# Side-chain changes in a minibinder designed against a nitrite reductase small subunit

The target was the small subunit of NAD(P)H nitrite reductase from Bacillales.

Target sequence: MLQTKEKIKVMRAEDLPIQIGKEVQMKDMSIALFRLSNGDIRAVENRCPHKNGPLAEGIVSGEFVFCPLHDWKISLLTGEVQKPDDGCIQTYEVEVIDGDIYIYM

Starting binder sequence: GPEELAAFVRRLAELIEQLVRPFPGLARALAREFERRVAARGITDDEELVEMYFEFKREVMRIAERLKQ

The two are predicted to dock like this:
């Protein structure tokens, strides 16, 4: 019954292009939102752990985004940086309700 | 769809141009070569396209490094 996360409406799902990331600016943080080629919608922190590259501007392929600064490959499913690099980023739960995308934070 | 793939190819070609921007003739030629290779191979799979992009980028980066010397 007690909710520990806020549910935030961000945009229409039909307005999110496949494989092109969208920055969602919150008060305290920047989130990168992606629609993958299989239709899945993923939300991650919009900051590469290496040099804070804007992941929303990165190339997307499969479940991965490549940071535009140094091509670090990061899973949008787990937030884990792929070898040979190291690190992780925060991921956020996403839900589509009546065609609207919500992020839980 | 085909429009989305074409837009993605153009975006990748623009990124290639940026790698050698001080040399605009070369930049355009390399971007056209990338597009030609995509067309010649009939790539319709985005994962294969991205693999090809990074292989091509590695070639371009070697050229760019020599030009800085």
């Amino acid at each position: 019954m007690l909710q520990t996360k806020e549910k935030i409406k961000v945009m229409r799902a039909e307005d999110l292009p496949i494989q092109i990331g969208k920055e969602v600016q919150m008060k305290d943080m920047s989130i990168a939102l992606f629609r993958l080629s299989n239709g899945d919608i993923r939300a991650v922190e919009n900051r590469c752990p290496h040099k804070n590259g804007p992941l929303a501007e990165g190339i997307v392929s499969g479940e991965f985004v490549f940071c535009p600064l140094h091509d670090w490959k990061i899973s949008l499913l787990t937030g884990e940086v792929q070898k040979p690099d190291d690190g992780c980023i925060q991921t956020y739960e996403v839900e589509v309700i009546d065609g609207d995308i919500y992020i839980y934070m | 769809g085909p429009e989305e793939l074409a837009a993605f190819v153009r975006r990748l070609a623009e990124l290639i141009e940026q790698l050698v921007r001080p040399f605009p003739g070369l930049a355009r030629a390399l971007a056209r070569e990338f597009e030609r290779r995509v067309a010649a191979r009939g790539i319709t799979d985005d994962e294969e396209l991205v693999e090809m992009y990074f292989e091509f980028k590695r070639e371009v980066m070697r050229i760019a490094e020599r030009l800085k010397q």

All structures and binding changes described here were predicted by a computational model, and none was measured.

1. D46→Y was predicted to be strongly favorable for binding. In the binder's third helix, D46 had hydrogen-bonded to and rested against target Q19. Tyrosine gave up that bond but lay across target I18, Q19 and S37, while binder F8 lost contact with target I59. Broad coverage by a ring probably suited this loop surface better than a small charged group. The mutant became the running best.

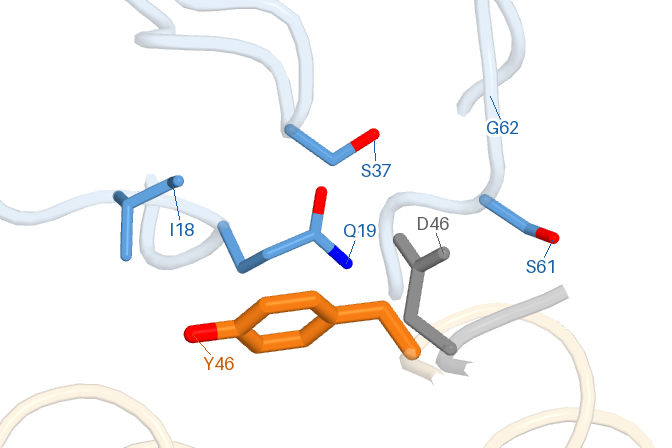
D46→Y, with the old side chain in gray, the new one in orange, and target I18, Q19, S37, S61 and G62 in blue. Each close-up shows one of several predicted models, with close polar atoms joined by dashes; the text counts only contacts that most of the models share.

2. For F8→W, in the first helix, the model expected binding to hold. Tryptophan kept the contact with target Q19, reached I20 and hydrogen-bonded to the I18 backbone. Elsewhere, new hydrogen bonds formed to target V60 and S61, but binder E4 and Y46 left target I18, and binder V50 left target S61. Gains and losses may have cancelled, and F8 was retained.

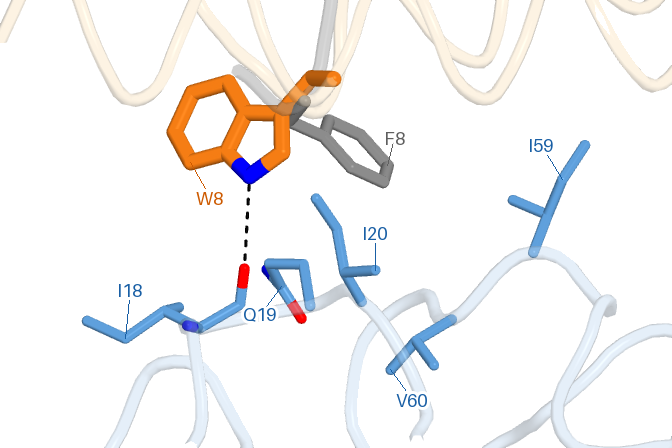
F8→W beside target I18, Q19, I20, I59 and V60.

3. The R11→Y mutant was thought to be better able to bind the target. Arginine, in the first helix, had lain against target I20 and hydrogen-bonded to the E57 backbone. Tyrosine preserved both interactions and also bonded to the backbone of target G58. Either that bond or the fit of a rigid ring against isoleucine could have helped. The change was carried forward.

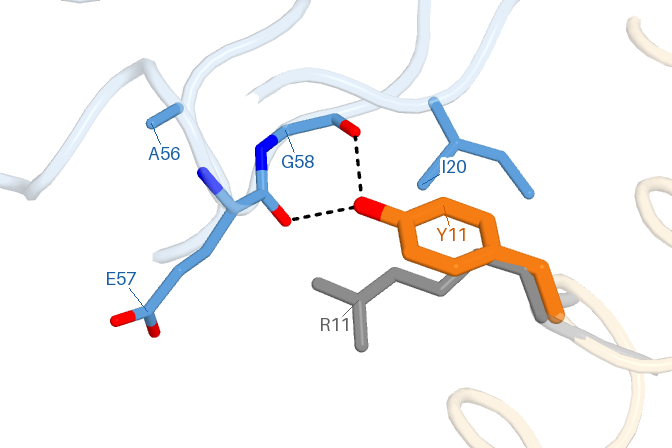
R11→Y beside target I20, A56, E57 and G58.

4. The predicted outcome of Y11→F for engagement of the target was an improvement. Removing the hydroxyl eliminated the backbone hydrogen bonds, and the ring now settled against target I20, G58 and I59. Nonpolar contact between the isoleucines appeared to be worth at least as much as the lost bonds. This mutant became the running best.

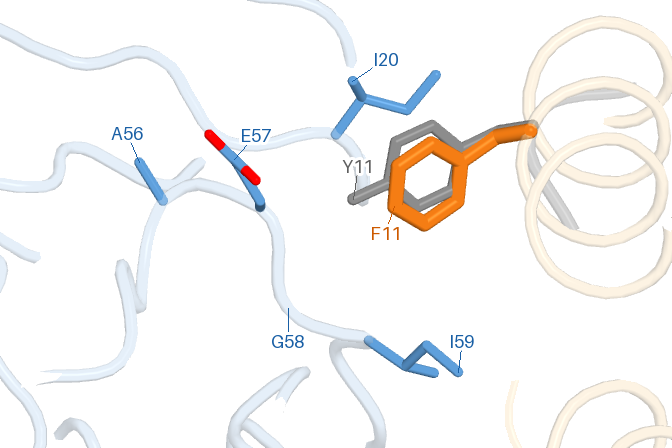
Y11→F beside target I20, A56, E57, G58 and I59.

5. Together, F11→K, L15→Y and T44→E were predicted to be strongly unfavorable for binding. Lysine only grazed target I20 and no longer covered G58 or I59. Binder Y15 kept leucine's contact with target I59 and added a hydrogen bond to the E57 backbone, while binder loop position 44 made no lasting contact in either form. Loss of the F11 ring was a plausible cause, though not an isolated one. None of the changes was kept.

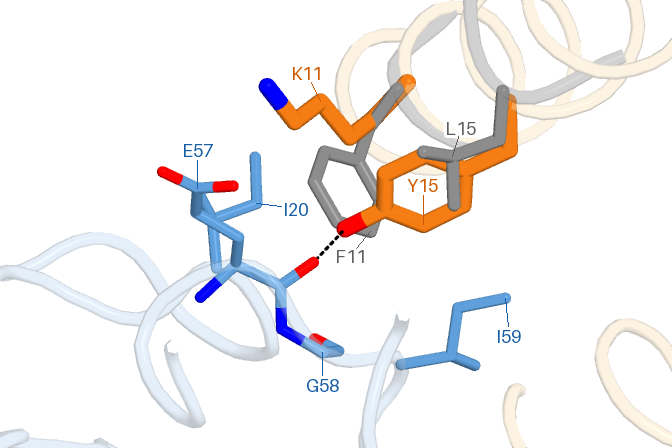
F11→K and L15→Y beside target I20, E57, G58 and I59.

6. For E4→D, E47→K and Y53→N combined, the model expected binding to fall sharply. The original side chains had touched target I18, G62 and I59, respectively. The mutant could not be placed reliably on the target, so its contacts were unknown. Removing a ring from I59 or reversing a charge near G62 might have contributed. The running best stood.

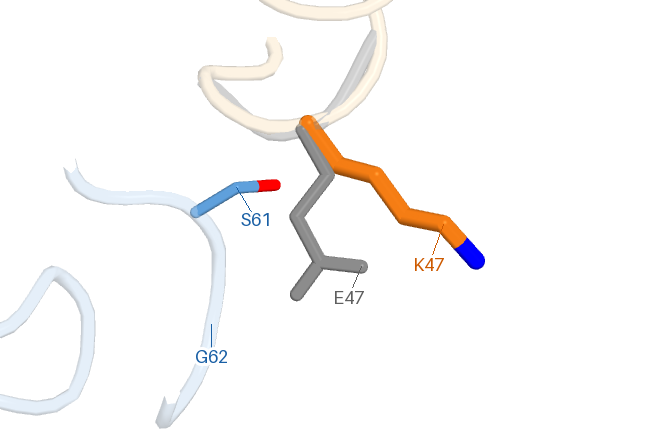
E47→K near target S61 and G62, with the mutant superimposed on the earlier design's pose.

7. The A7→G mutant was thought to be less able to bind the target, and was set aside. Both residues made only marginal contact with target I20, so the contacts did not explain the loss. Glycine gives the backbone more freedom and may have destabilized the binder's first helix.

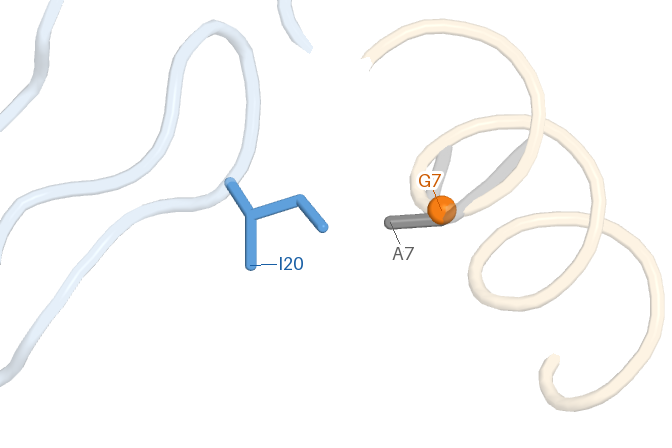
A7→G beside target I20.

8. The predicted outcome of L15→H, Y46→F and M52→F together was an improvement in engagement. Histidine stayed against target I59 and added a hydrogen bond to the E57 backbone, an interaction unavailable to leucine's side chain. Binder F46 still covered target I18 and Q19 but no longer reached S37. Position 52 had no persistent target contact before or after. No single change could be credited, and all three entered the running best.

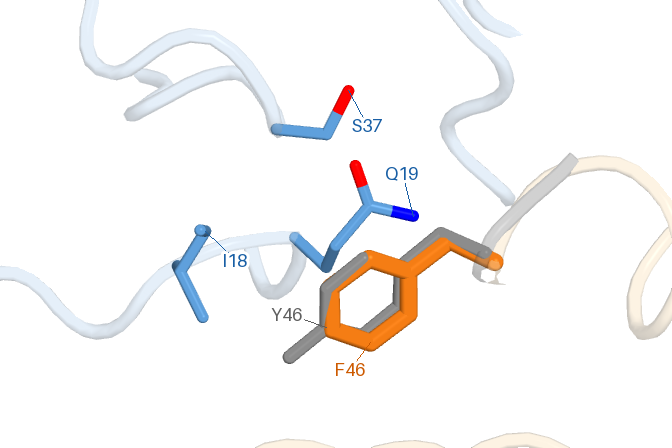
Y46→F beside target I18, Q19 and S37.

9. F54→L, in the third helix, was predicted to be highly unfavorable for binding. Phenylalanine had rested on target F66 and D71, whereas leucine scarcely reached F66 and lost D71. Although still hydrophobic, leucine presumably lacked the reach and flat face needed to cover this part of the target's strands. F54 was retained.

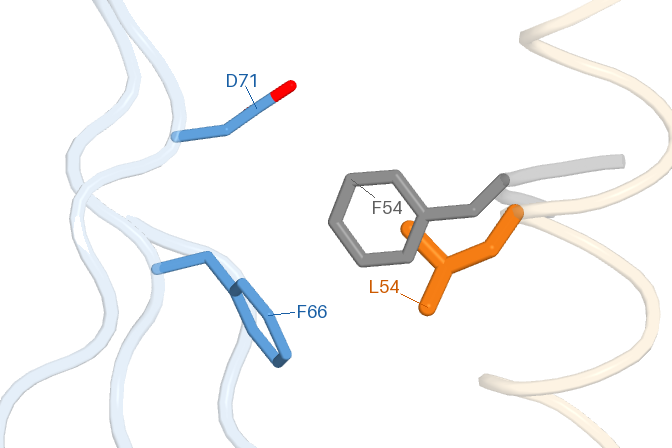
F54→L beside target F66 and D71.

10. For A7→S, the model expected binding to hold. Serine, like alanine, only brushed target I20. Its tolerance suggested that the earlier loss with glycine reflected backbone flexibility or the absence of a side chain, rather than a specific need for alanine. The running best was unchanged.

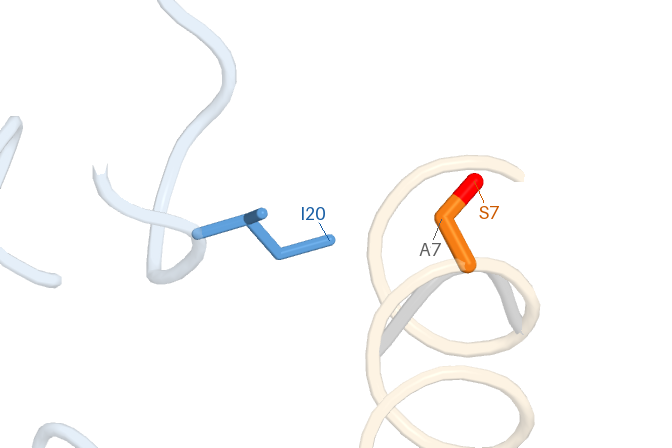
A7→S beside target I20.

11. The V50→I mutant was thought to be far less able to bind the target. Isoleucine touched target I59 and S61, as valine had. Binder E47 gained hydrogen bonds to target S61 and the G62 backbone, but binder F54 lost contact with target D71. The extra methylene may have crowded a snug site and shifted the third helix, at a cost the new bonds did not repay. Valine was kept.

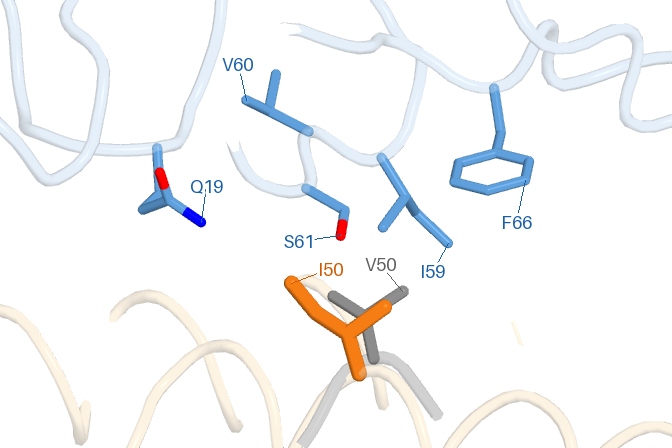
V50→I beside target Q19, I59, V60, S61 and F66.

12. The predicted outcome of E4→A for engagement was essentially no change. Glutamate, near the start of the first helix, had leaned on target I18, which alanine hardly reached. This peripheral contact therefore seemed to contribute little. The change was not adopted.

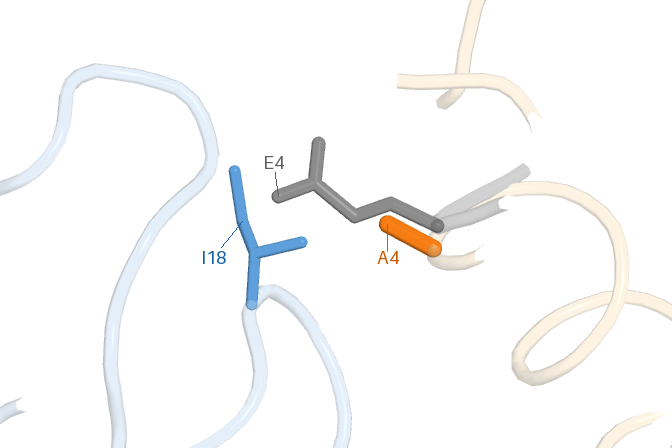
E4→A beside target I18.

13. G1→S, F11→Y and K68→R were jointly predicted to be neutral for binding. Positions 1 and 68, at the binder's ends, had no stable target contact in either form. Tyrosine kept target I20 and again traded packing on G58 and I59 for hydrogen bonds to the E57 and G58 backbone. The earlier advantage of phenylalanine was not evident, so it may have depended on context or been masked by the other changes. The running best remained in place.

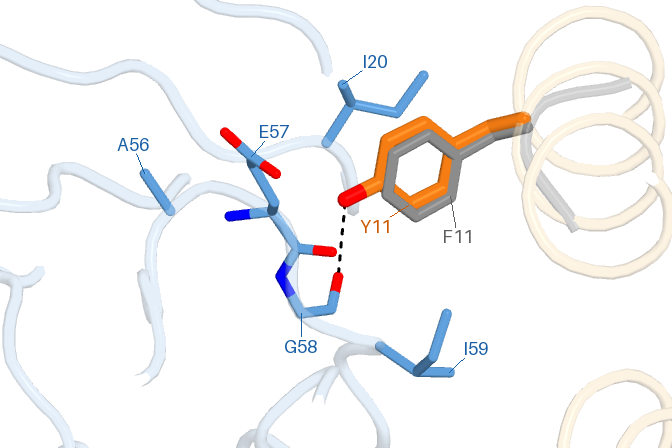
F11→Y beside target I20, A56, E57, G58 and I59.

14. For F11→R, the model expected binding to fall. Arginine still lay against target I20 and hydrogen-bonded to the A56 backbone, but left G58 and I59 uncovered. In agreement with mutant 3, a ring seemed to suit this partly nonpolar site better than a flexible, charged chain. F11 was retained.

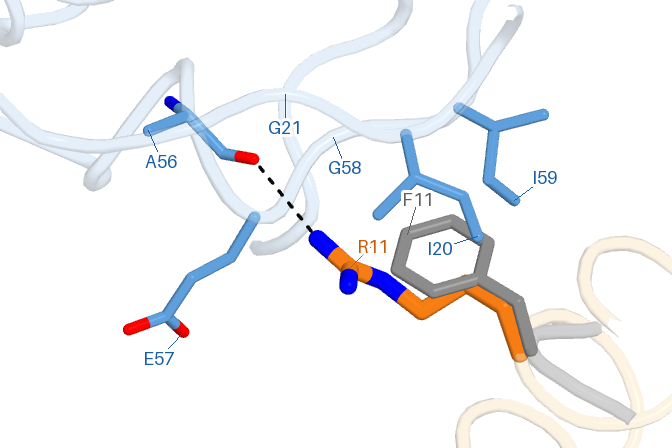
F11→R beside target I20, G21, A56, E57, G58 and I59.

15. The mutant combining E4→H, F11→W and V50→T was thought to be much less able to bind the target. Histidine maintained the contact with target I18. Tryptophan touched target I20 and E57 but not G58 or I59, and threonine also left I59, keeping S61 and hydrogen-bonding to the V60 backbone. As in mutant 11, binder E47 gained bonds to target S61 and G62 while binder F54 lost target D71. Uncovering I59 and shifting the helix were both plausible causes. The changes were discarded.

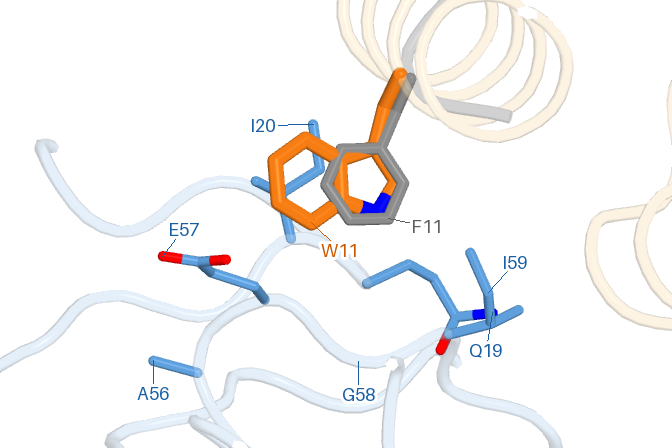
F11→W beside target Q19, I20, A56, E57, G58 and I59.

16. The predicted outcome of E4→K, F11→L and K57→P for engagement was a large loss. No dependable binding arrangement emerged. The changes removed the side chain resting on target I18, the ring covering target I20, G58 and I59, and the salt bridge from binder K57 to target D71. Proline could also have distorted the third helix, but the effects could not be separated. None was carried forward.

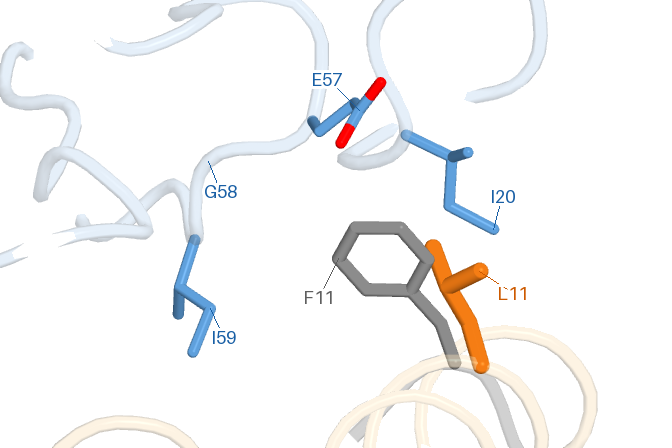
F11→L near target I20, E57, G58 and I59, with the mutant superimposed on the earlier design's pose.

17. L12→N, V50→I and F54→L together were predicted to be very unfavorable for binding, and the binder's position on the target was again uncertain. The latter two changes had each been damaging alone. Asparagine also put a polar group where binder L12 had met target I59, although its own effect could not be judged. The running best stood.

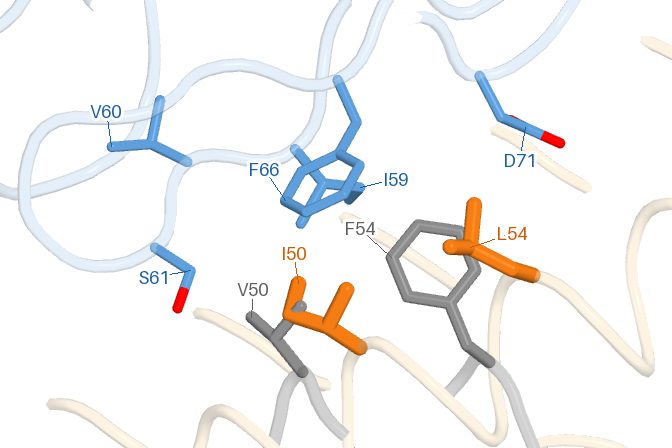
V50→I and F54→L beside target I59, V60, S61, F66 and D71.

18. For F8→Y, F46→L and K57→I combined, the model expected binding to fall. Tyrosine kept target Q19, reached I20 and hydrogen-bonded to the V60 backbone. Leucine retained target Q19 but lost I18, and isoleucine could not replace the salt bridge to target D71. Binder F54 also exchanged its contact with target D71 for one with I59. The losses at I18 and D71 may have outweighed the gains, and the mutant was not kept.

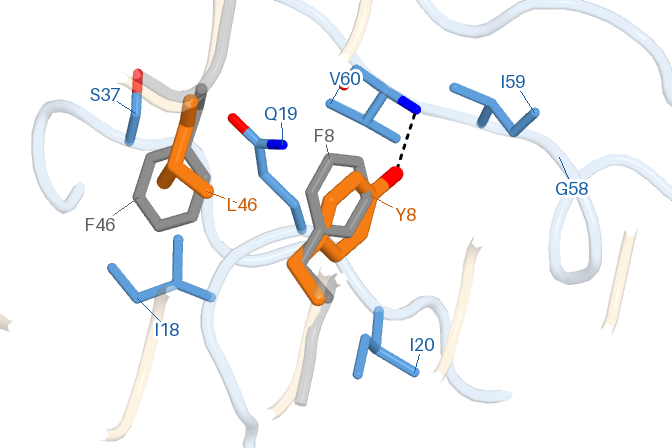
F8→Y and F46→L beside target I18, Q19, I20, S37, G58, I59 and V60.

19. The A7→T mutant was thought to be just as able to bind the target. Threonine, like alanine and serine, made only glancing contact with target I20. The position appeared to accept small side chains, polar or not, and alanine was left in place.

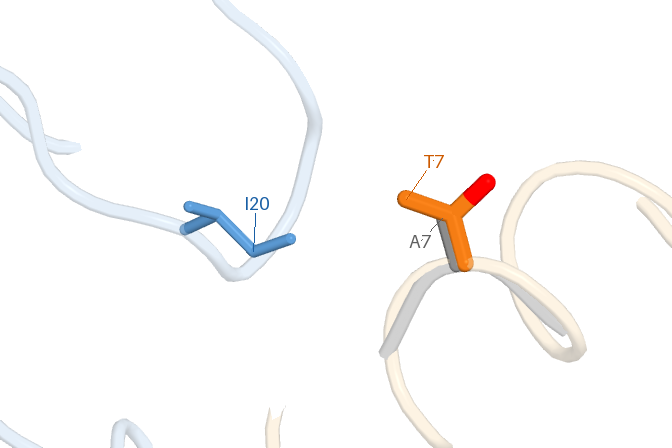
A7→T beside target I20.

The best design overall was mutant 8, which differed from the start by R11→F, L15→H, D46→F and M52→F. It had a confidently modelled interface and was predicted to bind far better than the starting binder.

Final binder sequence: GPEELAAFVRFLAEHIEQLVRPFPGLARALAREFERRVAARGITDFEELVEFYFEFKREVMRIAERLKQ

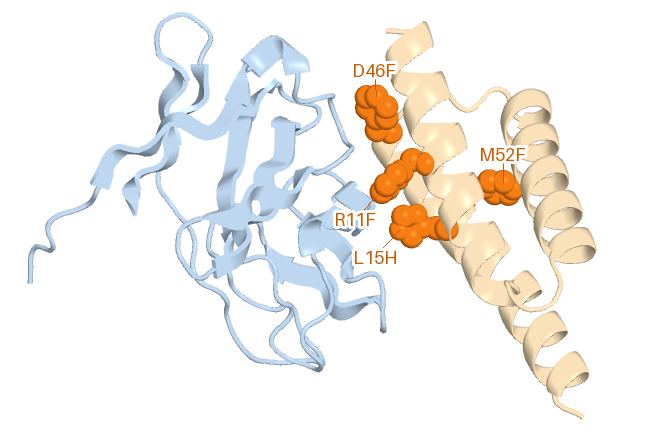
The final complex, with the target in pale blue, the binder in pale orange, and side chains that differ from the start as orange spheres.

The predictions favored close, largely nonpolar coverage of target I59 and its surroundings by the binder's first and third helices. Binder F11, L12, H15, V50 and Y53 all met I59. Position 11 did best with phenylalanine, with tyrosine a close alternative, while position 50 favored the compact valine. On either side, the predictions favored aromatic rings at binder position 46, over target I18 and Q19, and at position 54, over target F66 and D71. Binder F8 added contact with target Q19. The hydrogen bond from binder H15 to the target E57 backbone and the salt bridge from binder K57 to target D71 completed the interface, although neither was tested alone.

The predictions argued against arginine at binder position 11, extra bulk at 50, the smaller leucine at 54 and glycine at 7. Lysine or tryptophan at 11, threonine at 50, asparagine at 12 or 53 and proline at 57 were also suspect, but appeared only alongside other changes. Positions 4, 7 and 8 otherwise allowed some variation. Across the series, added hydrogen bonds did not reliably improve predicted binding, and the model generally favored side chains whose shape preserved the packing on the target's hydrophobic residues.